# Editing a nanobody against a Knr4/Smi1-like protein

The target is a Knr4/Smi1-like domain-containing protein from Methanomicrobiaceae.

Target sequence: MLAMKKIHWENTEKKRDDFDELIPCIEKAFLLTFPEDFKTCAIENGGGSPSPCRFNVENKKEKKFTKLLSLNPRSKDFFWRHYVAAGWHPLGYRGDPYPIAQDAEGNYICLDYEGCYPPKIVYVTAKWATTGWKTIISDSFSAFLKMLY

Starting nanobody, numbered sequentially along the chain: QVQLVESGGGSVQAGGSLRLSCAASGKTSSIRIMGWFRQAPGKEREGVAALLKSGGLTYYADSVKGRFTVSLDNAKNTVYLQMNSLKPEDTALYYCAAIQLNRRNPYGNERTVYWGQGTQVTVSA

Here is the predicted structure of the unmutated complex.
């Protein structure tokens, strides 16, 4: 029997007692439903950094997951500023991916709702490019976490 | 379609104040986020301030926090940027931006970003 990898989270924010009430308000405001595996993790570990933290994006160089964005609107790591930044490209590009984490280069790990539920996990470069700016990493947040080494 | 028209830019001495306005027109009912970006010569465009129309959630870049205030008049679909204690470093072309959200499917959204033409702010030493 394969043991499940255990991820250790450092520098996590204090968990809000009212997340059960707050998260539905966020979902309504942004017209989306967070997948349960991400939501459960973000409630406990928002703002934190995972160990192990390395992952691969297709056949590209390895990346380092450095920060899980927060679902707490009062946090400096609240995802919405990155949600705005990731979607507001100067050429008017429409950004569908929803940022949930950052890597060491300042690029984003995002929920992609373009397909069906649950959303896929995609890697999005902070700088826009004609090609290669969005790359599928995994079929779910849980699957993505299992990729960390 | 959504059109954004900025106004209120101009020249001011350091320490001064300006108030930018951005009026949205067209199909504005699905606009959820409005905000301000700026671009100085030779620099990348950066986010300055933004506001979520429902709930009043705001964002400020660290460089402007405490000096700038974003606000919204919902009846006029107009977002404002009150800029106080202006510095020469604030000199830039300021763009209004709006994010329209629509359902893509029952679980996620599709977003469209609209940009204004920009209004110049110049702060002299």
């Amino acid at each position: 029997m394969l043991a499940m990898k255990k991820i250790h989270w450092e520098n996590t924010e204090k968990k809000r007692d009212d997340f059960d009430e707050l998260i539905p308000c966020i979902e309504k405001a942004f017209l989306l439903t967070f997948p349960e595996d991400f939501k459960t993790c973000a409630i406990e570990n928002g703002g934190g950094s995972p160990s192990p933290c390395r992952f691969n994006v297709e056949n590209k160089k390895e990346k380092k997951f450095t920060k899980l964005l927060s679902l707490n609107p009062r946090s400096k790591d609240f995802f919405w500023r990155h949600y705005v930044a990731a979607g507001w490209h100067p050429l008017g590009y429409r950004g569908d991916p929803y940022p949930i984490a950052q890597d060491a280069e300042g690029n984003y790990i995002c929920l992609d709702y373009e397909g069906c539920y649950p959303p896929k996990i995609v890697y999005v470069t902070a700088k826009w490019a004609t090609t290669g700016w969005k790359t599928i990493i995994s079929d779910s947040f849980s699957a993505f976490l299992k990729m960390l080494y | 379609q959504v059109q954004l028209v900025e106004s209120g830019g101009g020249s001011v001495q350091a320490g001064g104040s300006l108030r930018l306005s951005c009026a949205a027109s067209g199909k504005t009912s699905s606009i959820r986020i409005m905000g301000w970006f700026r671009q100085a010569p030779g620099k990348e465009r950066e986010g300055v301030a933004a506001l979520l129309k429902s709930g009043g959630l705001t964002y400020y870049a660290d460089s402007v926090k405490g000096r700038f205030t974003v606000s919204l008049d919902n009846a006029k679909n107009t977002v404002y940027l009150q800029m106080n204690s202006l510095k020469p470093e604030d000199t830039a072309l300021y763009y209004c931006a709006a994010i329209q959200l629509n359902r893509r499917n029952p679980y996620g959204n599709e977003r469209t970003v609209y940009w204004g033409q920009g209004t110049q702010v110049t702060v002299s030493a």

All structures and binding effects described here are computed, not measured.

## Ile33 to Thr, Ile99 to Thr

Problem: What happens when two binder isoleucines, in CDR1 and CDR3, become polar?

Solution: The calculation has no preference, so the starting design remains the current lead. The threonines hydrogen-bond to target Trp80 and Trp88, respectively, but lost contacts elsewhere, including a hydrogen bond to target Tyr113, may cancel the gain.

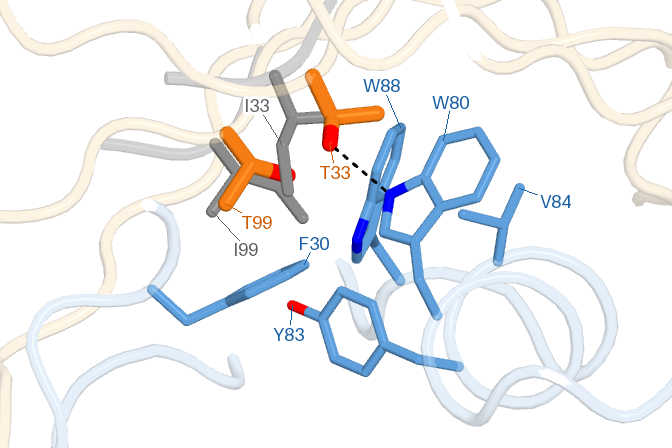
Ile33 to Thr and Ile99 to Thr near target Trp80 and Trp88, with old side chains gray, new ones orange and target residues blue. Throughout, dashed lines are the polar contacts of just the one model drawn; only those that persist from model to model count as bonds in the text.

## Tyr59 to Phe, Leu101 to Asn

Problem: How does the binder fare with one hydroxyl fewer in CDR2 and a new amide in CDR3?

Solution: It is strongly disfavored by the calculation. In the current lead, Tyr59 rests against target Trp80 and Arg81, and Leu101 against target Phe30. A polar asparagine may suit that phenyl ring poorly, but the variant cannot be placed reliably, and neither edit can be singled out.

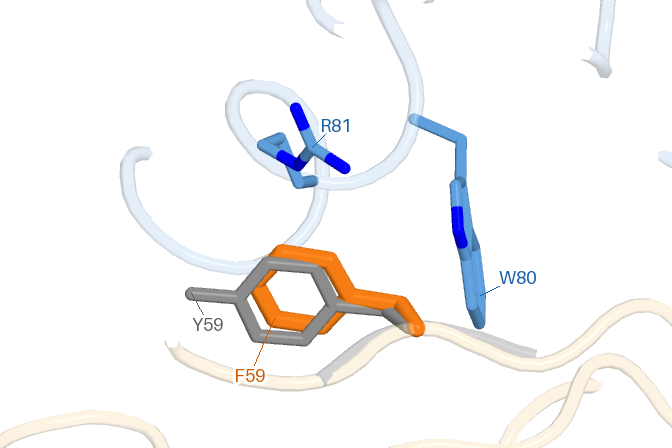
Tyr59 to Phe, overlaid on the earlier design's pose, near target Trp80 and Arg81.

## Leu51 to Phe, Leu101 to Met

Problem: What if two leucines, in CDR2 and CDR3, change shape but stay hydrophobic?

Solution: The result is a tie, and the edits are dropped. Binder position 51 contributes little contact either way. Met101 only grazes target Phe30, where leucine packs, while binder Ser54 gains a possibly compensating contact with target Ala29.

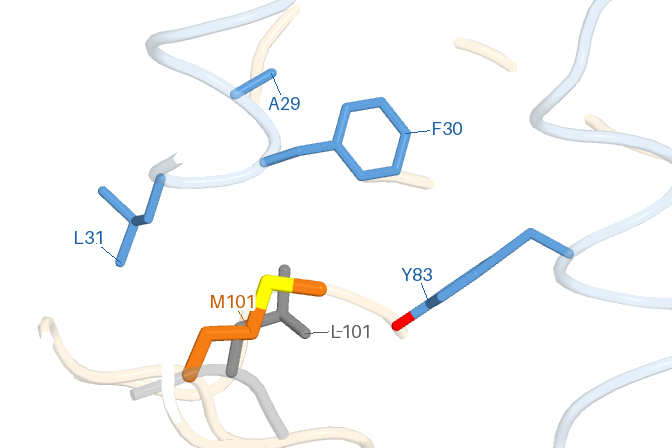
Leu101 to Met near target Phe30, Leu31 and Tyr83.

## Glu110 to Arg, Arg111 to Ser, Val113 to Asp

Problem: Does rearranging the charges of CDR3 matter?

Solution: The calculation is indifferent, and the current lead stays. The binder gives up Glu110's salt bridge to target Arg94 and Arg111's hydrogen bond to the backbone of target Tyr83, while its position 113 stays peripheral. Those polar links appear dispensable.

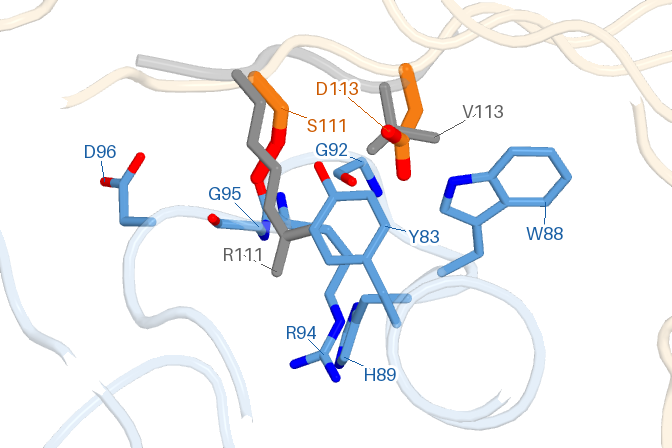
Arg111 to Ser and Val113 to Asp near target Tyr83, Trp88 and Asp96.

## Gly55 to Phe, Leu57 to Thr, Glu110 to Ser

Problem: What comes of adding a ring to CDR2 and small hydroxyl side chains to CDR2 and CDR3?

Solution: This step is favored by the calculation and becomes the current lead. Where glycine has no lasting contact, Phe55 nestles against target Leu22, Cys25, Ile26 and Pro73. Thr57 stays on target Trp80 and trades Phe78 for Arg81, while Ser110 abandons the salt bridge. Covering the hydrophobic patch is the likeliest benefit, though no edit is tested alone.

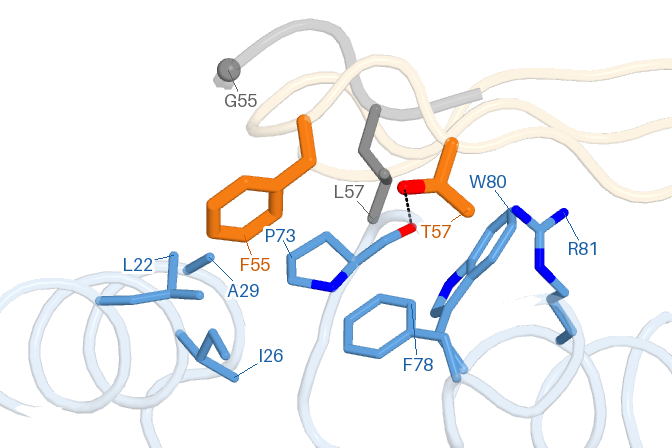
Gly55 to Phe and Leu57 to Thr near target Leu22, Ile26, Pro73 and Trp80.

## Ser54 to Phe, Thr58 to Ser, Tyr107 to Asp

Problem: Suppose CDR2 gains a ring and loses a methyl, while CDR3 trades a ring for an acid. What follows?

Solution: The calculation disfavors the set. Asp107 keeps the backbone hydrogen bond to target Thr33 but loses tyrosine's packing against target Tyr113. Phe54 settles on target Ala29, and Ser58 preserves the backbone bond to target Arg81. Placing a charge beside the target's aromatic rings is a plausible cost.

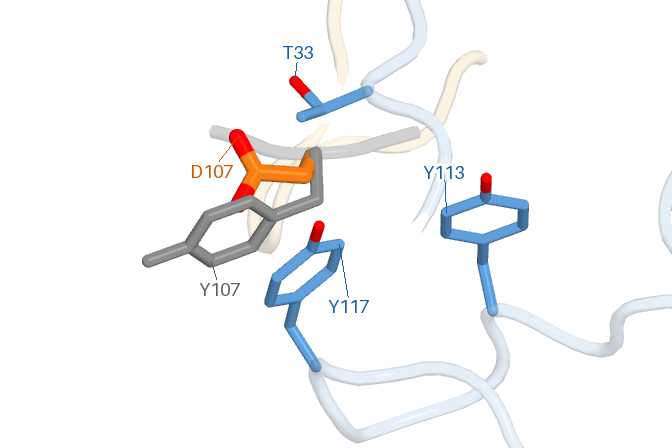
Tyr107 to Asp near target Thr33, Tyr113 and Tyr117.

## Ala50 to Pro, Arg104 to Pro, Gly108 to Glu

Problem: How do CDR2 and CDR3 respond to a more constrained backbone?

Solution: The variant is heavily disfavored. Pro50 exchanges target Trp88 for Val84, Pro104 loses arginine's salt bridge to target Asp96, and Glu108 makes only glancing contact. Backbone hydrogen bonds from binder Trp36 and Ala49 to target Trp88 also vanish. Proline, rigid and lacking an amide hydrogen, may distort the strand around position 50.

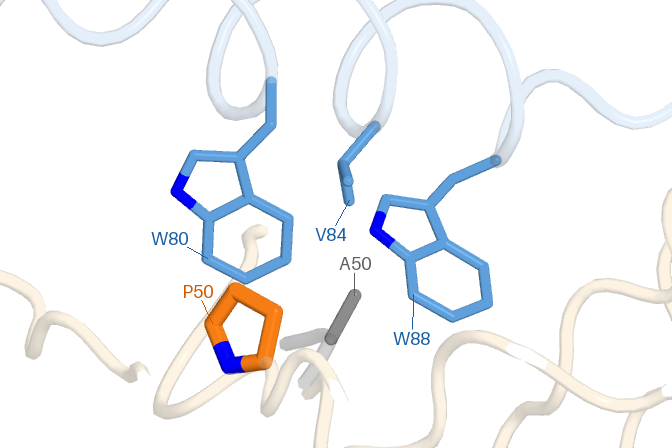
Ala50 to Pro near target Trp80, Val84 and Trp88.

## Leu51 to Val, Phe55 to Leu, Tyr59 to Ile

Problem: What do three smaller, aliphatic side chains do in CDR2?

Solution: They are neither favored nor disfavored, and are not kept. Leu55 covers less of the hydrophobic patch but reaches target Ile26 and Ala29. Ile59 retains tyrosine's contacts with target Trp80 and Val84, and Val51 stays marginal. Nonpolar contact here apparently need not be aromatic.

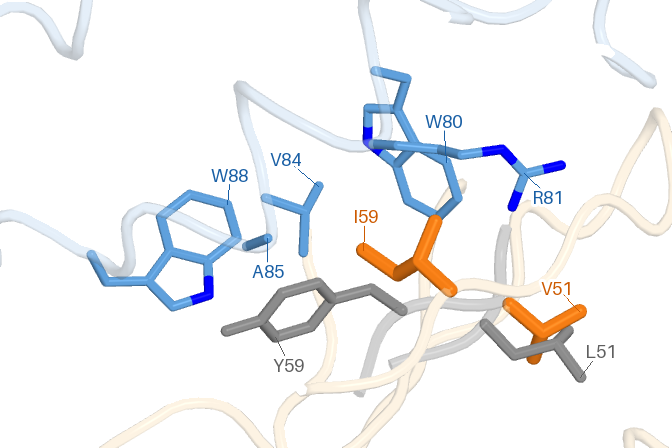
Tyr59 to Ile and Leu51 to Val near target Trp80, Arg81 and Val84.

## Ile33 to Thr, Arg104 to Lys

Problem: How does the CDR1 threonine do when paired with a swap of basic residues in CDR3?

Solution: The calculation favors the pair, and both edits enter the current lead. Thr33 of the binder leaves target Trp88 but still packs against Trp80, adding a hydrogen bond that isoleucine's side chain cannot make. Lys104 loses the salt bridge to target Asp96. The same threonine is part of a tie in the first step, so any benefit may depend on its surroundings.

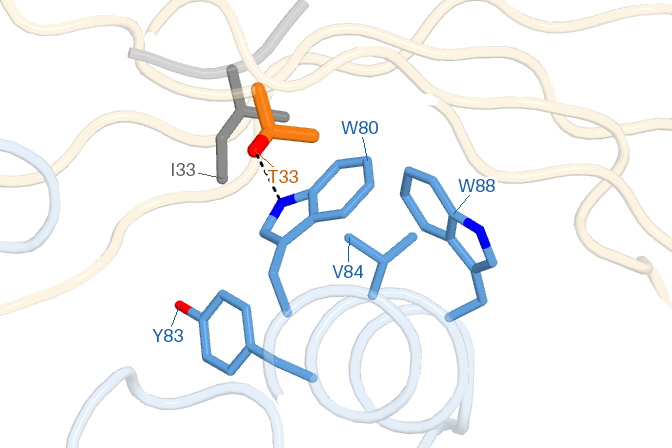
Ile33 to Thr near target Trp80 and Trp88.

## Arg103 to Trp, Gly108 to Ile, Asn109 to Phe

Problem: What is the effect of a bulkier, more hydrophobic CDR3?

Solution: It is disfavored by the calculation. All three new side chains find packing, Ile108 against target Tyr113 and Gly115. However, the binder loses Arg103's hydrogen bond to the backbone of target Leu31, and Asn109's bonds to target Phe30 and Tyr98. Extra bulk seems a poor substitute for satisfying those polar groups.

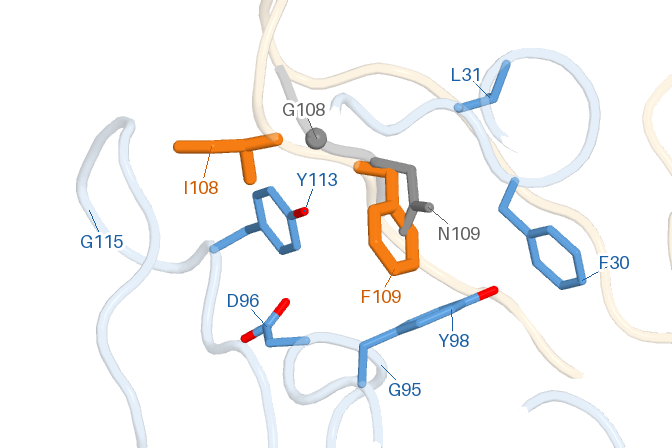
Asn109 to Phe and Gly108 to Ile near target Leu31, Tyr98 and Tyr113.

## Arg111 to His, Val113 to Met

Problem: What do an imidazole and a longer nonpolar chain bring to the end of CDR3?

Solution: The calculation sees little difference, so the current lead stands. Arg111's hydrogen bonds to target Tyr83 and Gly87 give way to histidine's bonds with the target backbone from Tyr93 to Gly95. Met113 reaches target Trp88. New contacts need not add up to stronger predicted binding.

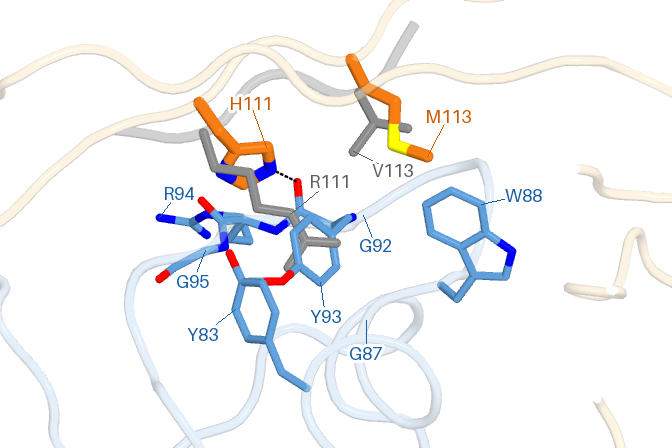
Arg111 to His and Val113 to Met near target Tyr83, Trp88, Tyr93 and Arg94.

## Asn102 to Met, Asn109 to Glu, Arg111 to Val

Problem: What if CDR3 takes on an acid and two nonpolar residues?

Solution: This combination is disfavored. Glu109 still bonds to target Tyr98, but loses the Phe30 backbone and sits near the negative charge of target Asp96. Binder Tyr107 also comes away from target Thr33. Met102 stays marginal and Val111 sheds arginine's bonds. Since position 111 tolerates other replacements, the acid is the likelier cause.

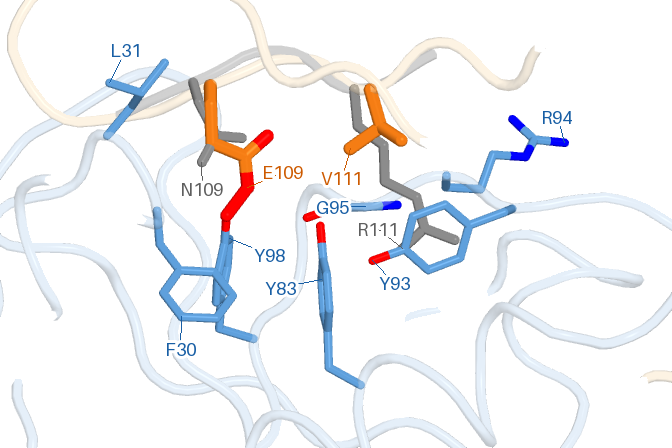
Arg111 to Val and Asn109 to Glu near target Phe30, Tyr83 and Tyr98.

## Phe55 to Tyr, Thr57 to Trp, Tyr107 to Leu

Problem: How does enlarging two CDR2 residues while trimming one in CDR3 play out?

Solution: The calculation disfavors it. Tyr55 touches target Cys25 and Ala29 but leaves Leu22, Ile26 and Pro73, perhaps because its hydroxyl suits that patch poorly. Trp57 covers some of the vacated surface but lacks threonine's hydrogen bond to the backbone of target Pro73. Leu107 keeps tyrosine's contacts, which suggests the cost lies in CDR2.

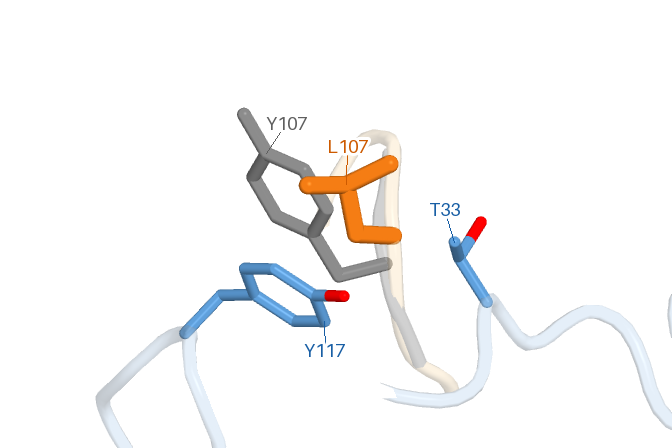
Tyr107 to Leu near target Thr33 and Tyr117.

## Pro106 to Glu, Arg111 to Leu

Problem: Does a more negative CDR3 without its proline behave differently?

Solution: It comes out level and is not carried forward. Glu106 loses proline's backbone hydrogen bond to target Thr33, and Leu111 lies against target Tyr83 without arginine's bonds. A new bond from binder Arg32 to the backbone of target Lys28 may compensate.

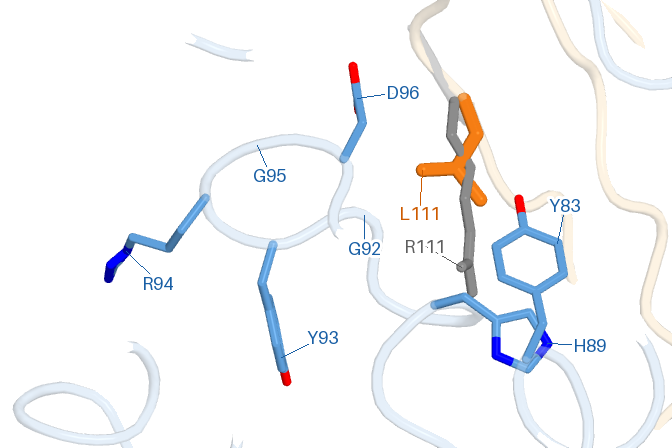
Arg111 to Leu near target Tyr83, Tyr93 and Arg94.

## Leu51 to Val, Arg103 to Lys

Problem: What do conservative swaps in CDR2 and CDR3 change?

Solution: Neither design is favored over the other, and the current lead is retained. Val51, like leucine, just brushes target Trp80. Lys103 loses arginine's hydrogen bond and most of its contact with target Leu31, suggesting that this bond is not essential.

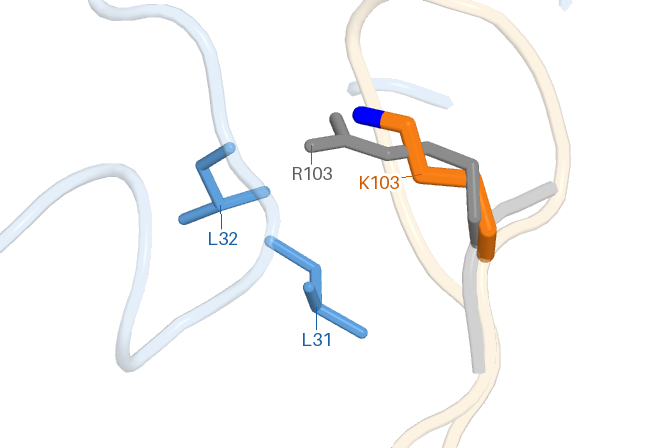
Arg103 to Lys near target Leu31 and Leu32.

## Leu52 to Tyr, Phe55 to Met, Thr58 to Tyr

Problem: What happens when aromatic bulk is redistributed within CDR2?

Solution: The new arrangement is disfavored by the calculation. Met55 leaves phenylalanine's patch for target Ala29, Phe30 and Phe78, and binder Thr57 loses its bond to target Pro73. Tyr52 gains a bond to the backbone of target Ala29 but loses Phe78, while Tyr58 keeps its backbone link. Uncovering the patch may outweigh the gains.

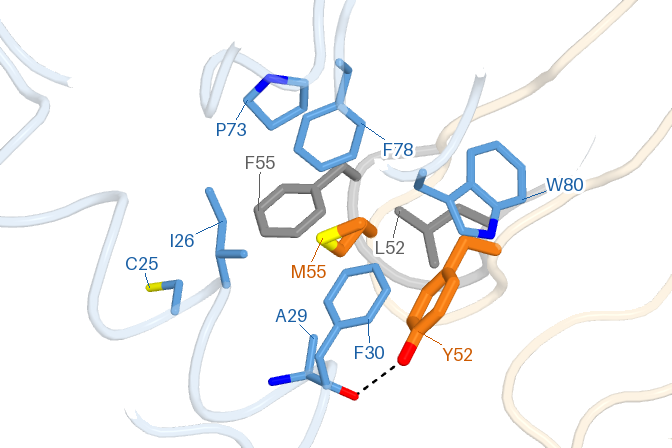
Phe55 to Met and Leu52 to Tyr near target Ile26, Ala29, Phe30 and Phe78.

## Arg32 to Asn, Asn102 to Thr, Arg111 to Ser

Problem: How do short, neutral polar residues fare at these CDR1 and CDR3 sites?

Solution: Favored by the calculation, this variant becomes the current lead. Asn32 keeps arginine's hydrogen bond to the backbone of target Ala29 and adds packing against Phe30. Ser111 bonds to the backbone of target Arg94 instead of Tyr83 and Gly87, and Thr102 remains peripheral. Binder Ala50 also regains target Trp88. A closer fit at position 32 may help, but the credit belongs to the set.

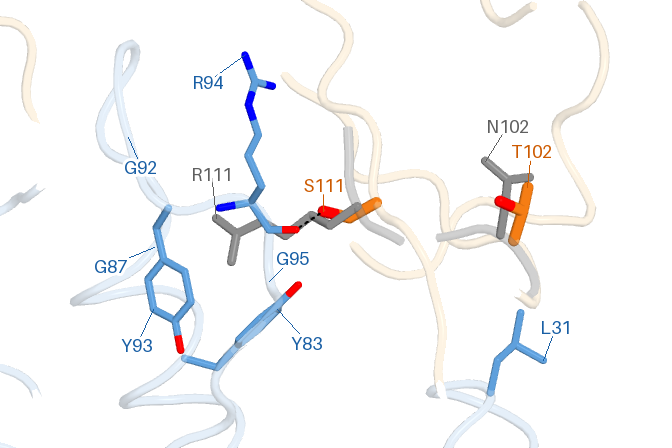
Arg111 to Ser and Asn102 to Thr near target Leu31, Tyr83 and Arg94.

## Ala50 to Val, Leu52 to Met, Tyr59 to Ile

Problem: What results from reshaping the hydrophobic face of CDR2?

Solution: The calculation disfavors this step. All three positions still pack against target Trp80 and nearby residues, so their own contacts do not explain the result. Elsewhere, binder Asn32 loses target Phe30, and binder Thr33 and Ala97 lose target Trp88, possibly through a small shift in seating.

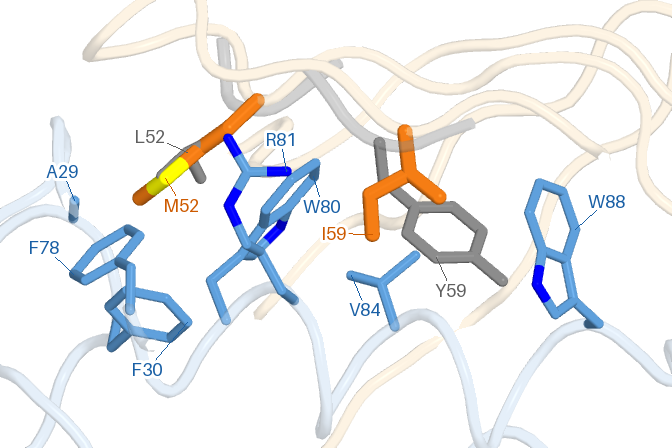
Tyr59 to Ile and Leu52 to Met near target Phe30, Trp80, Val84 and Trp88.

## What the target asks of a binder

The best design overall carries Arg32 to Asn, Ile33 to Thr, Gly55 to Phe, Leu57 to Thr, Asn102 to Thr, Arg104 to Lys, Glu110 to Ser and Arg111 to Ser. The calculation strongly favors it over the start and models its interface with confidence.

Final sequence: QVQLVESGGGSVQAGGSLRLSCAASGKTSSINTMGWFRQAPGKEREGVAALLKSFGTTYYADSVKGRFTVSLDNAKNTVYLQMNSLKPEDTALYYCAAIQLTRKNPYGNSSTVYWGQGTQVTVSA

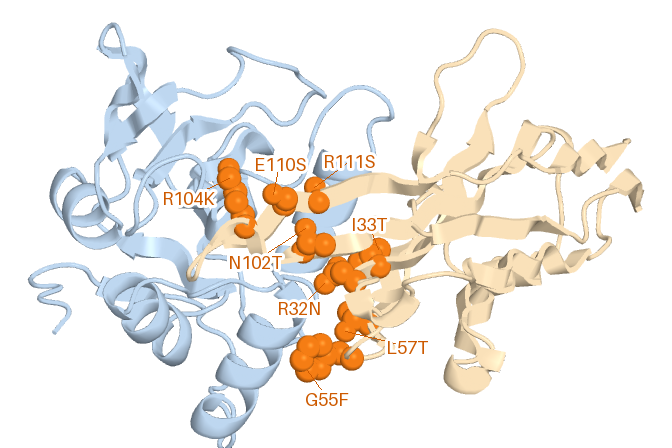
The final complex, with the target pale blue, the binder pale orange and side chains that differ from the start as orange spheres.

Because the edits come in groups, preferences at single positions are inferences. The predictions favor a hydrophobic residue at binder position 55, phenylalanine or leucine, on the patch around target Ile26. They also favor surrounding target Trp80 with binder Ala50, Leu52 and Tyr59, along with threonines at 33 and 57 that both pack and hydrogen-bond.

Along the target stretch from Ala29 to Thr33, the favored pattern is backbone hydrogen bonding backed by packing, supplied by binder Asn32, Tyr107 and Asn109. Binder positions 51, 110 and 111 appear permissive, and the CDR3 salt bridges look expendable.

The predictions disfavor combinations that put proline at binder positions 50 and 104, asparagine at 101, an acid at 107 or 109, or a ring at 109, as well as those that draw residue 55 off its hydrophobic patch.